# Side-chain replacements in a minibinder directed at SUMO1

The target was small ubiquitin-related modifier 1 (SUMO1), a tetrapod protein that is covalently attached to other proteins to regulate them. The site spanned strands, loops and part of a helix, with hydrophobic side chains lying beside many acidic ones.

Target sequence: MSDQEAKPSTEDLGDKKEGEYIKLKVIGQDSSEIHFKVKMTTHLKKLKESYCQRQGVPMNSLRFLFEGQRIADNHTPKELGMEEEDVIEVYQEQTGGHSTV

Starting design, an 87-residue minibinder: SNEMRALRELIRQLIASLLLREGLVRVPPSAQEEALIQYFMDQLSEREIRTSLELARKYGGQEGWIAIRRFLRPFVKRVIRRMRAQQ

The two are predicted to dock like this:
């Protein structure tokens, strides 16, 4: 099996940008900022759960947006086009009755 | 047209998010920060708007949104750099 390229650019690119993880900034309406490192291919459910746990609120009480798009539990950073240092905005969800998932 | 209005709203959300990343606006933006977002909207060329519309039509849905974001992120970064260079 011929190796593609042991040395050329790909290792450097993977090292800096495309490592297994990127850092995302989660910013609430009180300007608080919490950073998470997530894999590009991992569902963002865990990030949402961890944030809610730190805030002491139920999972369905907050909505998470990336560039105006609501983040579902099964979204990944890759499919949303997220990059290192990207920002997730957090807002209060409407009433629980409205969001009865 | 409704399609163009929807496209401009999506682009506005992209710009707002990138400005937030740079610490230039808050969640949600103030009225003054909304004016900054509008300044960035005003820097869009006809070509950039047309290309974004073509991407939205070609791919649709989520894939279209991702394509537009990828196409416009360099534009937003250039305007930020230009603005900062002017102090």
């Amino acid at each position: 099996m011929s190796d593609q390229e042991a040395k050329p650019s790909t290792e450097d690119l993977g090292d800096k940008k495309e490592g297994e993880y990127i850092k995302l900034k989660v910013i609430g309406q009180d300007s608080s900022e919490i950073h998470f490192k997530v894999k590009m291919t991992t569902h963002l459910k865990k990030l949402k759960e961890s944030y809610c746990q730190r805030q002491g609120v139920p999972m369905n009480s907050l909505r998470f947006l990336f560039e105006g798009q609501r983040i579902a539990d099964n979204h990944t950073p890759k499919e949303l086009g997220m990059e290192e240092e990207d920002v997730i905005e957090v807002y209060q969800e409407q009433t629980g009755g409205h969001s009865t998932v | 047209s409704n399609e163009m209005r929807a496209l401009r709203e999506l682009i506005r959300q992209l710009i707002a998010s990138l400005l937030l990343r740079e610490g230039l606006v808050r969640v949600p933006p103030s009225a003054q920060e909304e004016a900054l977002i509008q300044y960035f909207m005003d820097q869009l060329s006809e070509r950039e708007i047309r290309t974004s519309l073509e991407l939205a039509r070609k791919y649709g849905g989520q894939e279209g949104w991702i394509a537009i974001r990828r196409f416009l992120r360099p534009f937003v970064k250039r305007v930020i750099r230009r603005m900062r260079a002017q102090q």

Binder helix 1 and a following loop covered target Ile27, Val87, Glu89 and Tyr91, while helices 1 and 4 met the target loops carrying Glu67, Glu83 and Asp86. Each design made one replacement in the best sequence so far, termed the working design. All structures and binding effects described here were computed, not measured.

## Design 1: L18F

Binder Leu18, in helix 1, had no consistent contact with the target. The predicted effect of L18F on affinity was negligible, and it was not retained. Phe18 likewise stayed off the target. Elsewhere, binder Arg70 gained a salt bridge to target Glu83, and binder Arg21 lost a hydrogen bond to the target Glu84 backbone.

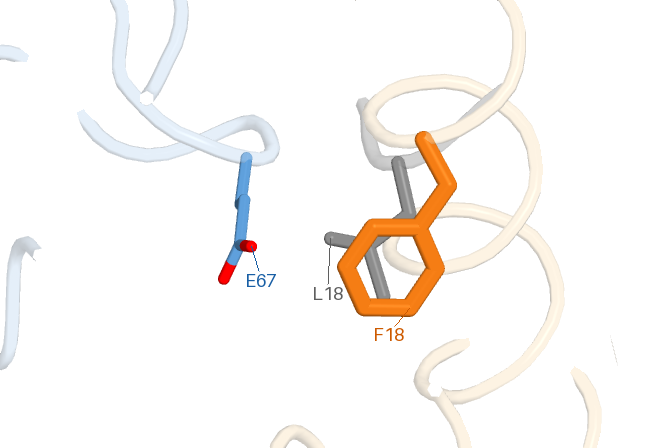
L18F, with the old side chain in gray, the new one in orange and target Glu67 in blue. Dashes in these pictures mark polar contacts in a single prediction; some don't hold up in repeat predictions, and the text doesn't count them.

## Design 2: Q13K

Binder Gln13, in helix 1, rested against target Glu67 and Gly68. Against the working design, Q13K likely lost on predicted binding and was discarded. No reliable pose emerged, leaving it unclear why a positive charge did not help near a glutamate.

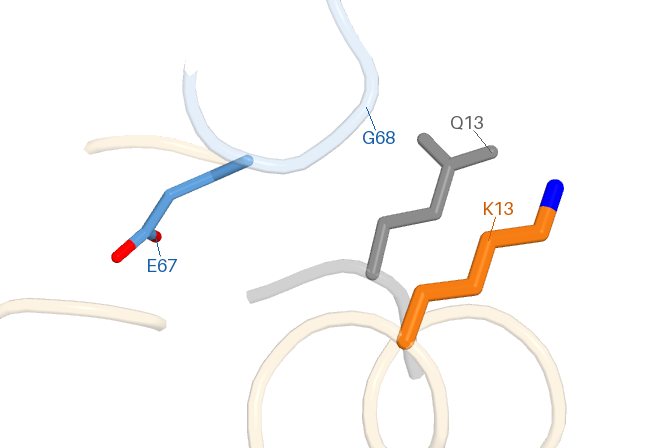
Q13K with target Glu67 and Gly68.

## Design 3: Q62Y

Binder Gln62, in helix 4, hydrogen-bonded to target Gln69. Q62Y seemed to leave the computed affinity lower, so glutamine stayed. The complex could not be modelled with confidence; the bulky ring may have been unable to reproduce the amide's hydrogen bond.

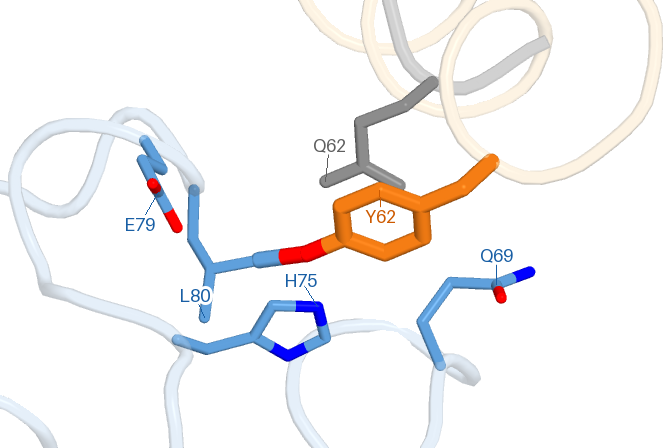
Q62Y with target Gln69, His75, Glu79 and Leu80.

## Design 4: W65V

Binder Trp65, in helix 4, lay against target Glu67. There was reason to expect that W65V made binding neither stronger nor weaker, and the working design stood. Val65 only grazed Glu67, while binder Leu20 and Arg21 lost contact with target Ile27 and Val87, respectively. The indole's bulk apparently contributed little.

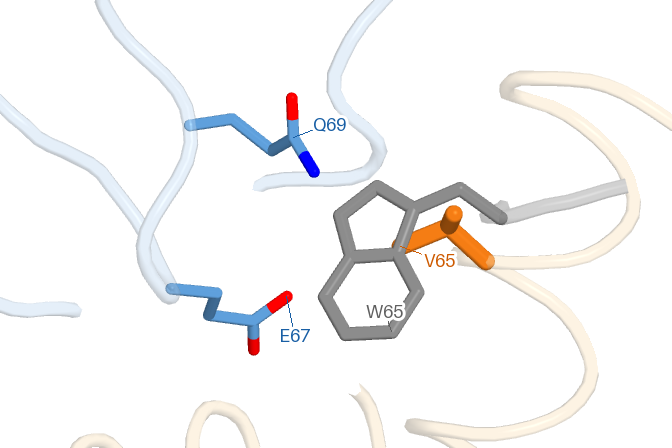
W65V with target Glu67 and Gln69.

## Design 5: R21K

Binder Arg21, in helix 1, formed a salt bridge with target Asp86, hydrogen-bonded to the Glu84 backbone and touched Glu85 and Val87. Versus the working design, R21K was predicted to bind worse and was dropped. Its pose was uncertain. Lysine preserved the charge, suggesting that the broad, multiply hydrogen-bonding guanidinium group mattered.

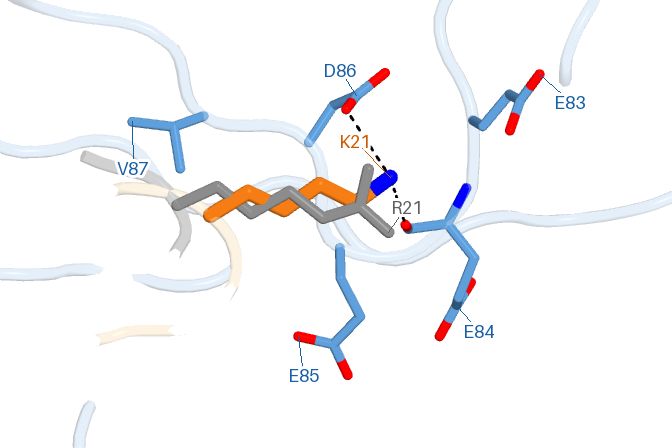
R21K with target residues Glu83 through Val87.

## Design 6: R73N

Binder Arg73, in helix 4, lay along target Glu83 and formed a salt bridge with it. The computed effect of R73N on affinity was strongly detrimental, and arginine was kept. No dependable binding mode was found. Short, neutral asparagine presumably could not replace the ion pair.

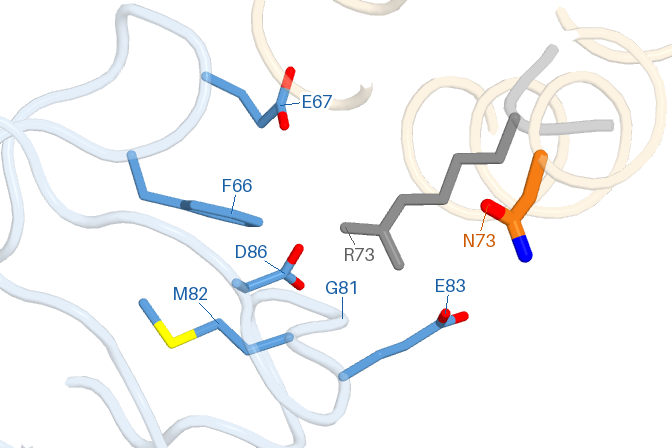
R73N with target Phe66, Glu67, Glu83 and Asp86.

## Design 7: R73A

R73A reduced the same binder arginine, the partner of target Glu83, to a methyl side chain. It lost heavily to the working design on predicted binding and was set aside. Placement was again uncertain. The shared result implicated the missing arginine more than any peculiarity of asparagine.

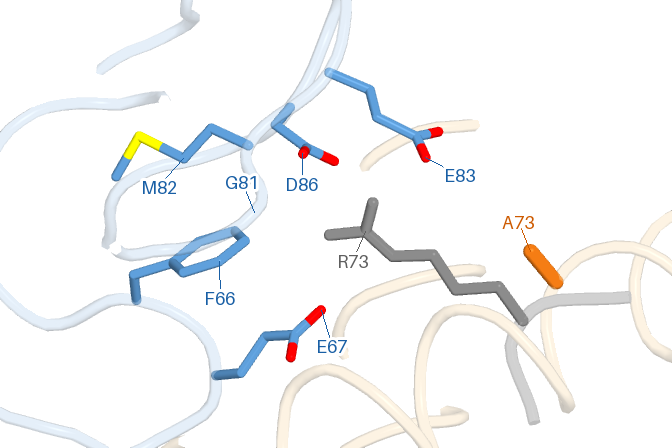
R73A with target Phe66, Glu67, Glu83 and Asp86.

## Design 8: A16R

Binder Ala16, in helix 1, made no persistent target contact. A16R appeared to leave the modelled affinity higher, and it entered the working design. Arg16 formed a salt bridge with target Glu89, evidently reaching a carboxylate beyond the range of alanine. This probably outweighed the contacts lost between binder Leu20 and target Ile27, and between binder Arg21 and target Val87.

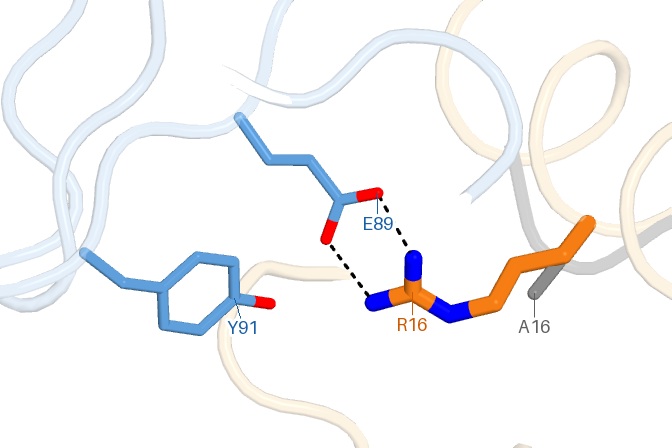
A16R with target Glu89 and Tyr91.

## Design 9: Q13R

Binder Gln13 now only brushed target Glu67 and Gly68. There was reason to expect that Q13R strengthened binding, and it was carried forward. Arg13 settled against Glu67 without forming a salt bridge. Because lysine had fared worse here, arginine's length and flat end seemed a likelier explanation than charge alone, although lysine had been tested before Arg16 was present.

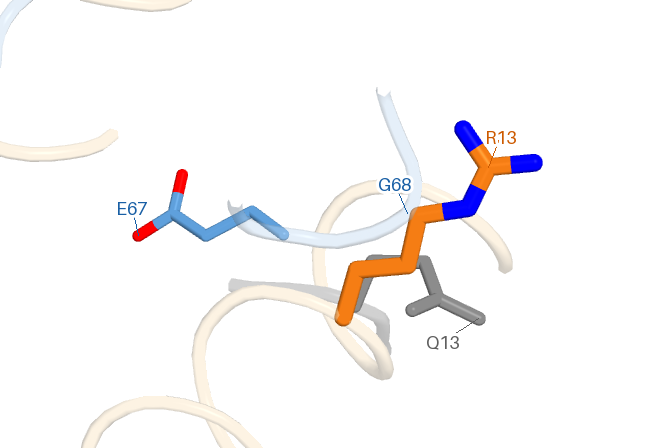
Q13R with target Glu67 and Gly68.

## Design 10: R16A

R16A returned binder Arg16, which paired with target Glu89, to alanine. Versus the working design, it was predicted to bind far worse, so Arg16 remained. Ala16 had no lasting target contact, and restored packing of binder Leu20 against target Ile27 apparently did not compensate. The salt bridge thus seemed important even with binder Arg13 in place.

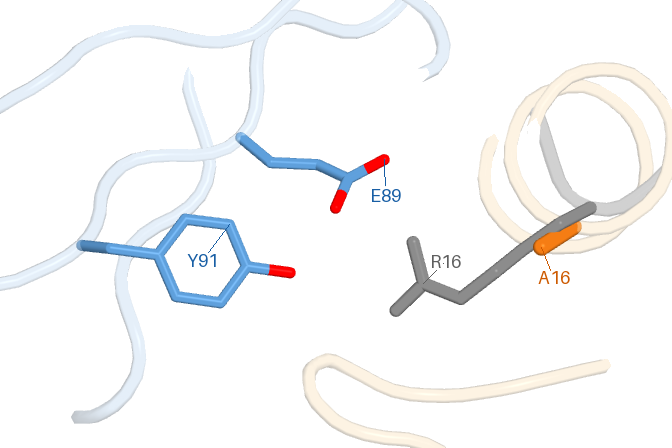
R16A with target Glu89 and Tyr91.

## Design 11: R73P

Binder Arg73 at this stage formed salt bridges with target Glu83 and Asp86. The predicted effect of R73P on affinity was severely detrimental, and it was rejected. Pro73 did not engage the target and may also have strained helix 4. Binder Pro28 lost contact with target Gln29, and new contacts from binder Arg13, Leu14 and Arg16 were evidently insufficient to offset the losses.

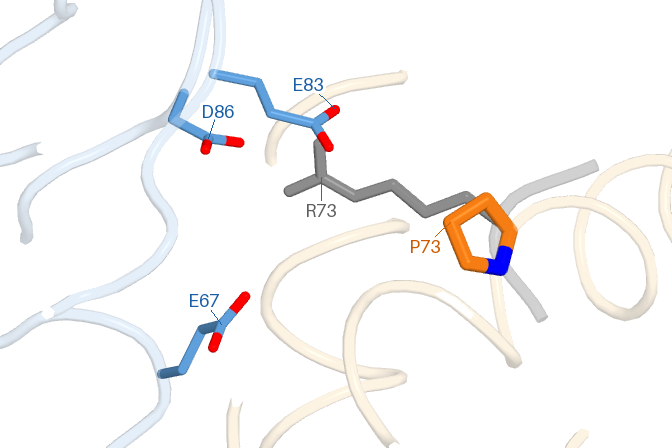
R73P with target Glu67, Glu83 and Asp86.

## Design 12: L20S

Binder Leu20, in helix 1, sat against target Val87 and Glu89. Against the working design, L20S lost by a wide margin on computed binding and was discarded. No credible pose was obtained. A small, polar serine probably left the nonpolar surface of this strand uncovered.

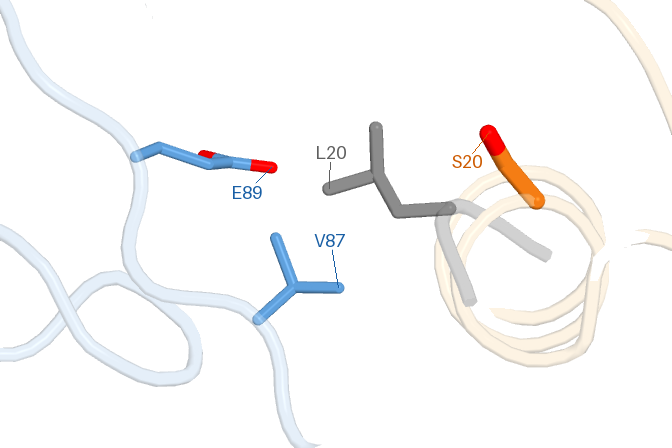
L20S with target Val87 and Glu89.

## Design 13: R26T

Binder Arg26, in a loop, made only glancing contact with target Ser31. R26T seemed to leave predicted affinity about where it was and was not adopted. Thr26 had no stable target contact, and binder Val27 lost its contact with target Gln29. This arginine, lacking an acidic partner on the target, appeared dispensable.

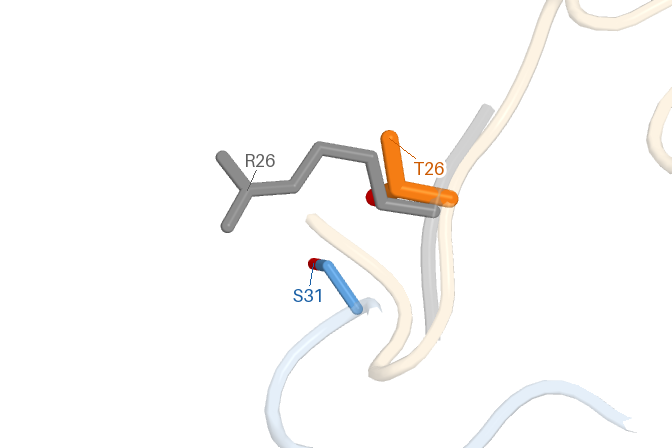
R26T with target Ser31.

## Design 14: R69I

Binder Arg69, in helix 4, both packed against target Glu67 and formed a salt bridge with it. There was reason to expect much weaker binding with R69I, which was not kept. Ile69 still touched Glu67 but could not pair with its charge, the probable cause of the decline. Contacts also shifted elsewhere, with gains at binder Gln62 and Trp65 and losses at binder Arg13 and Val27.

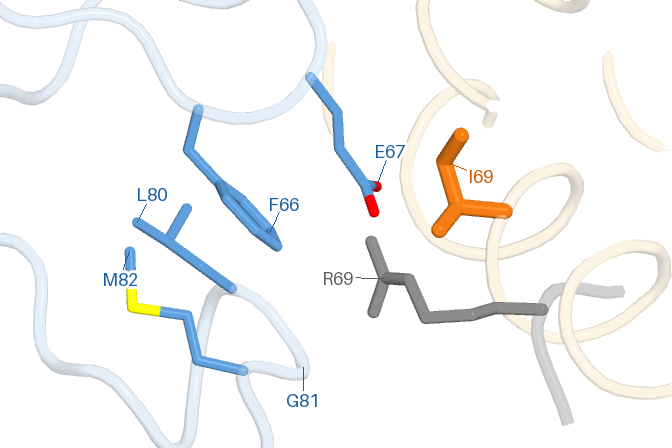
R69I with target Phe66, Glu67, Leu80, Gly81 and Met82.

## Design 15: L20Y

L20Y put an aromatic ring in place of the binder leucine resting on target Val87 and Glu89. Versus the working design, it was computed to bind much worse, and leucine stayed. The binder could not be placed reliably. Tyrosine may have crowded the strands; together with serine, it suggested a need for a medium-sized hydrophobic residue.

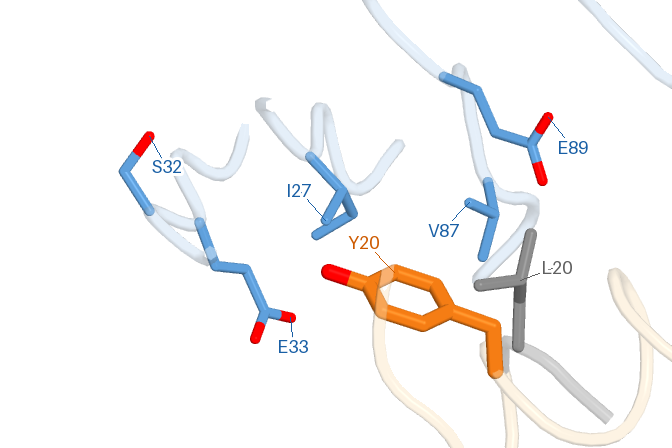
L20Y with target Ile27, Ser32, Glu33, Val87 and Glu89.

## Design 16: R69M

R69M exchanged binder Arg69, the ionic partner of target Glu67, for a long, flexible, neutral residue. Its modelled effect on affinity was highly detrimental, and it was dropped. No trustworthy pose resulted. Neither branched nor unbranched hydrophobic side chains had substituted for arginine, pointing to its charge and hydrogen bonding.

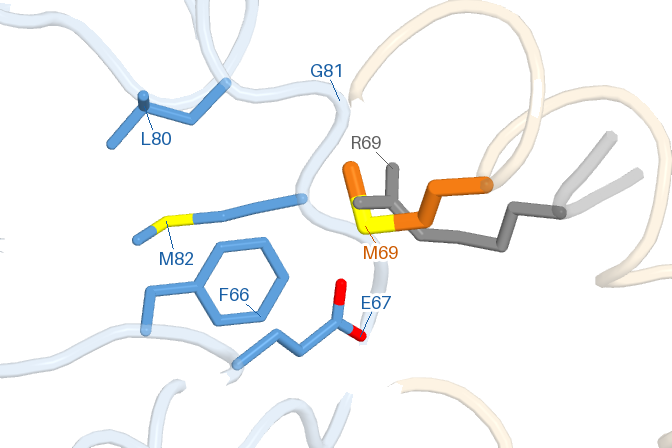
R69M with target Phe66, Glu67, Leu80, Gly81 and Met82.

## Design 17: W65R

Binder Trp65 now hydrogen-bonded to target Glu67 as well as lying against it. Against the working design, W65R likely won on predicted binding and was retained. Arg65 formed a salt bridge with target Glu67 and hydrogen bonds to target Gln69 and the Leu80 backbone. Since valine had made little difference, the gain plausibly came from these polar contacts rather than from removing the indole.

Elsewhere, binder Arg13 gained a hydrogen bond to the target Glu67 backbone, binder Leu14 met that same residue, and binder Arg16 hydrogen-bonded to target Tyr91. The binder loop at Val27 and Pro28 lost contact with target Gly28 and Gln29.

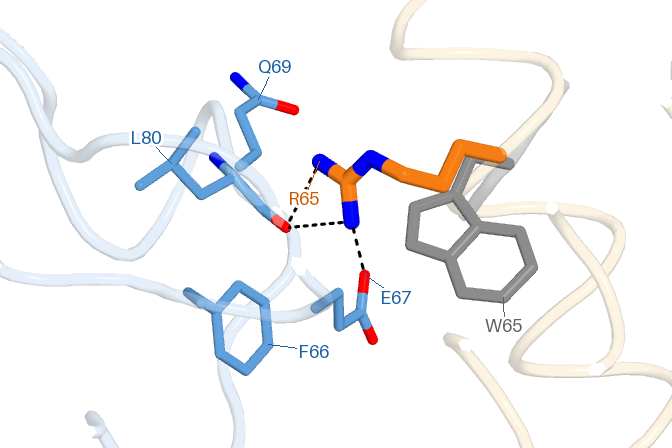
W65R with target Phe66, Glu67, Gln69 and Leu80.

## Final design and preferences of the site

The best design overall was design 17, which carried A16R, Q13R and W65R. It was predicted to bind far better than the starting design, with a confidently modelled interface.

Final sequence: SNEMRALRELIRRLIRSLLLREGLVRVPPSAQEEALIQYFMDQLSEREIRTSLELARKYGGQEGRIAIRRFLRPFVKRVIRRMRAQQ

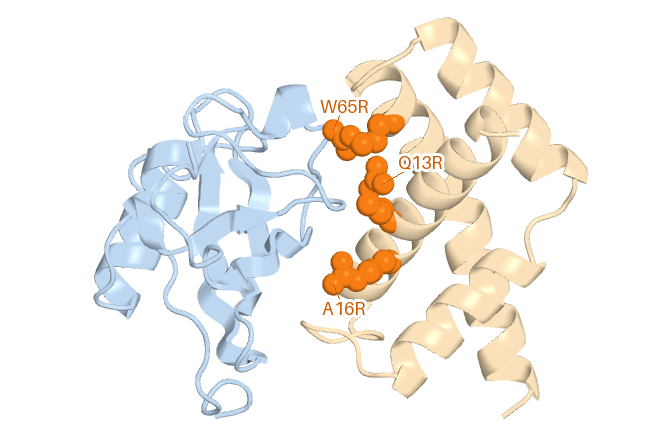
The final complex, with the target in pale blue, the binder in pale orange and the side chains that differ from the start as orange spheres.

The predictions favored arginines within reach of the target's carboxylates. In the final model, binder Arg16 paired with target Glu89, Arg21 with Glu83 and Asp86, Arg65 with Glu67, Arg69 with Glu67 and Asp86, and Arg73 with Glu83. Target Glu67 was a hub that also received binder Arg13, Leu14 and Ser17. Over the strands, the predictions favored leucine at binder position 20, accompanied by binder Val27, which was never varied. Replacements at binder positions 18 and 26, which had little or no target contact, made no clear difference.

The binder changes to avoid, according to the predictions, were neutral residues at positions 16, 69 and 73, lysine at 13 or 21, tyrosine at 62, and either a small polar or a large aromatic residue at 20. The preferred surface combined a closely fitted aliphatic contact with surrounding arginines, each placed against an acidic residue of the target.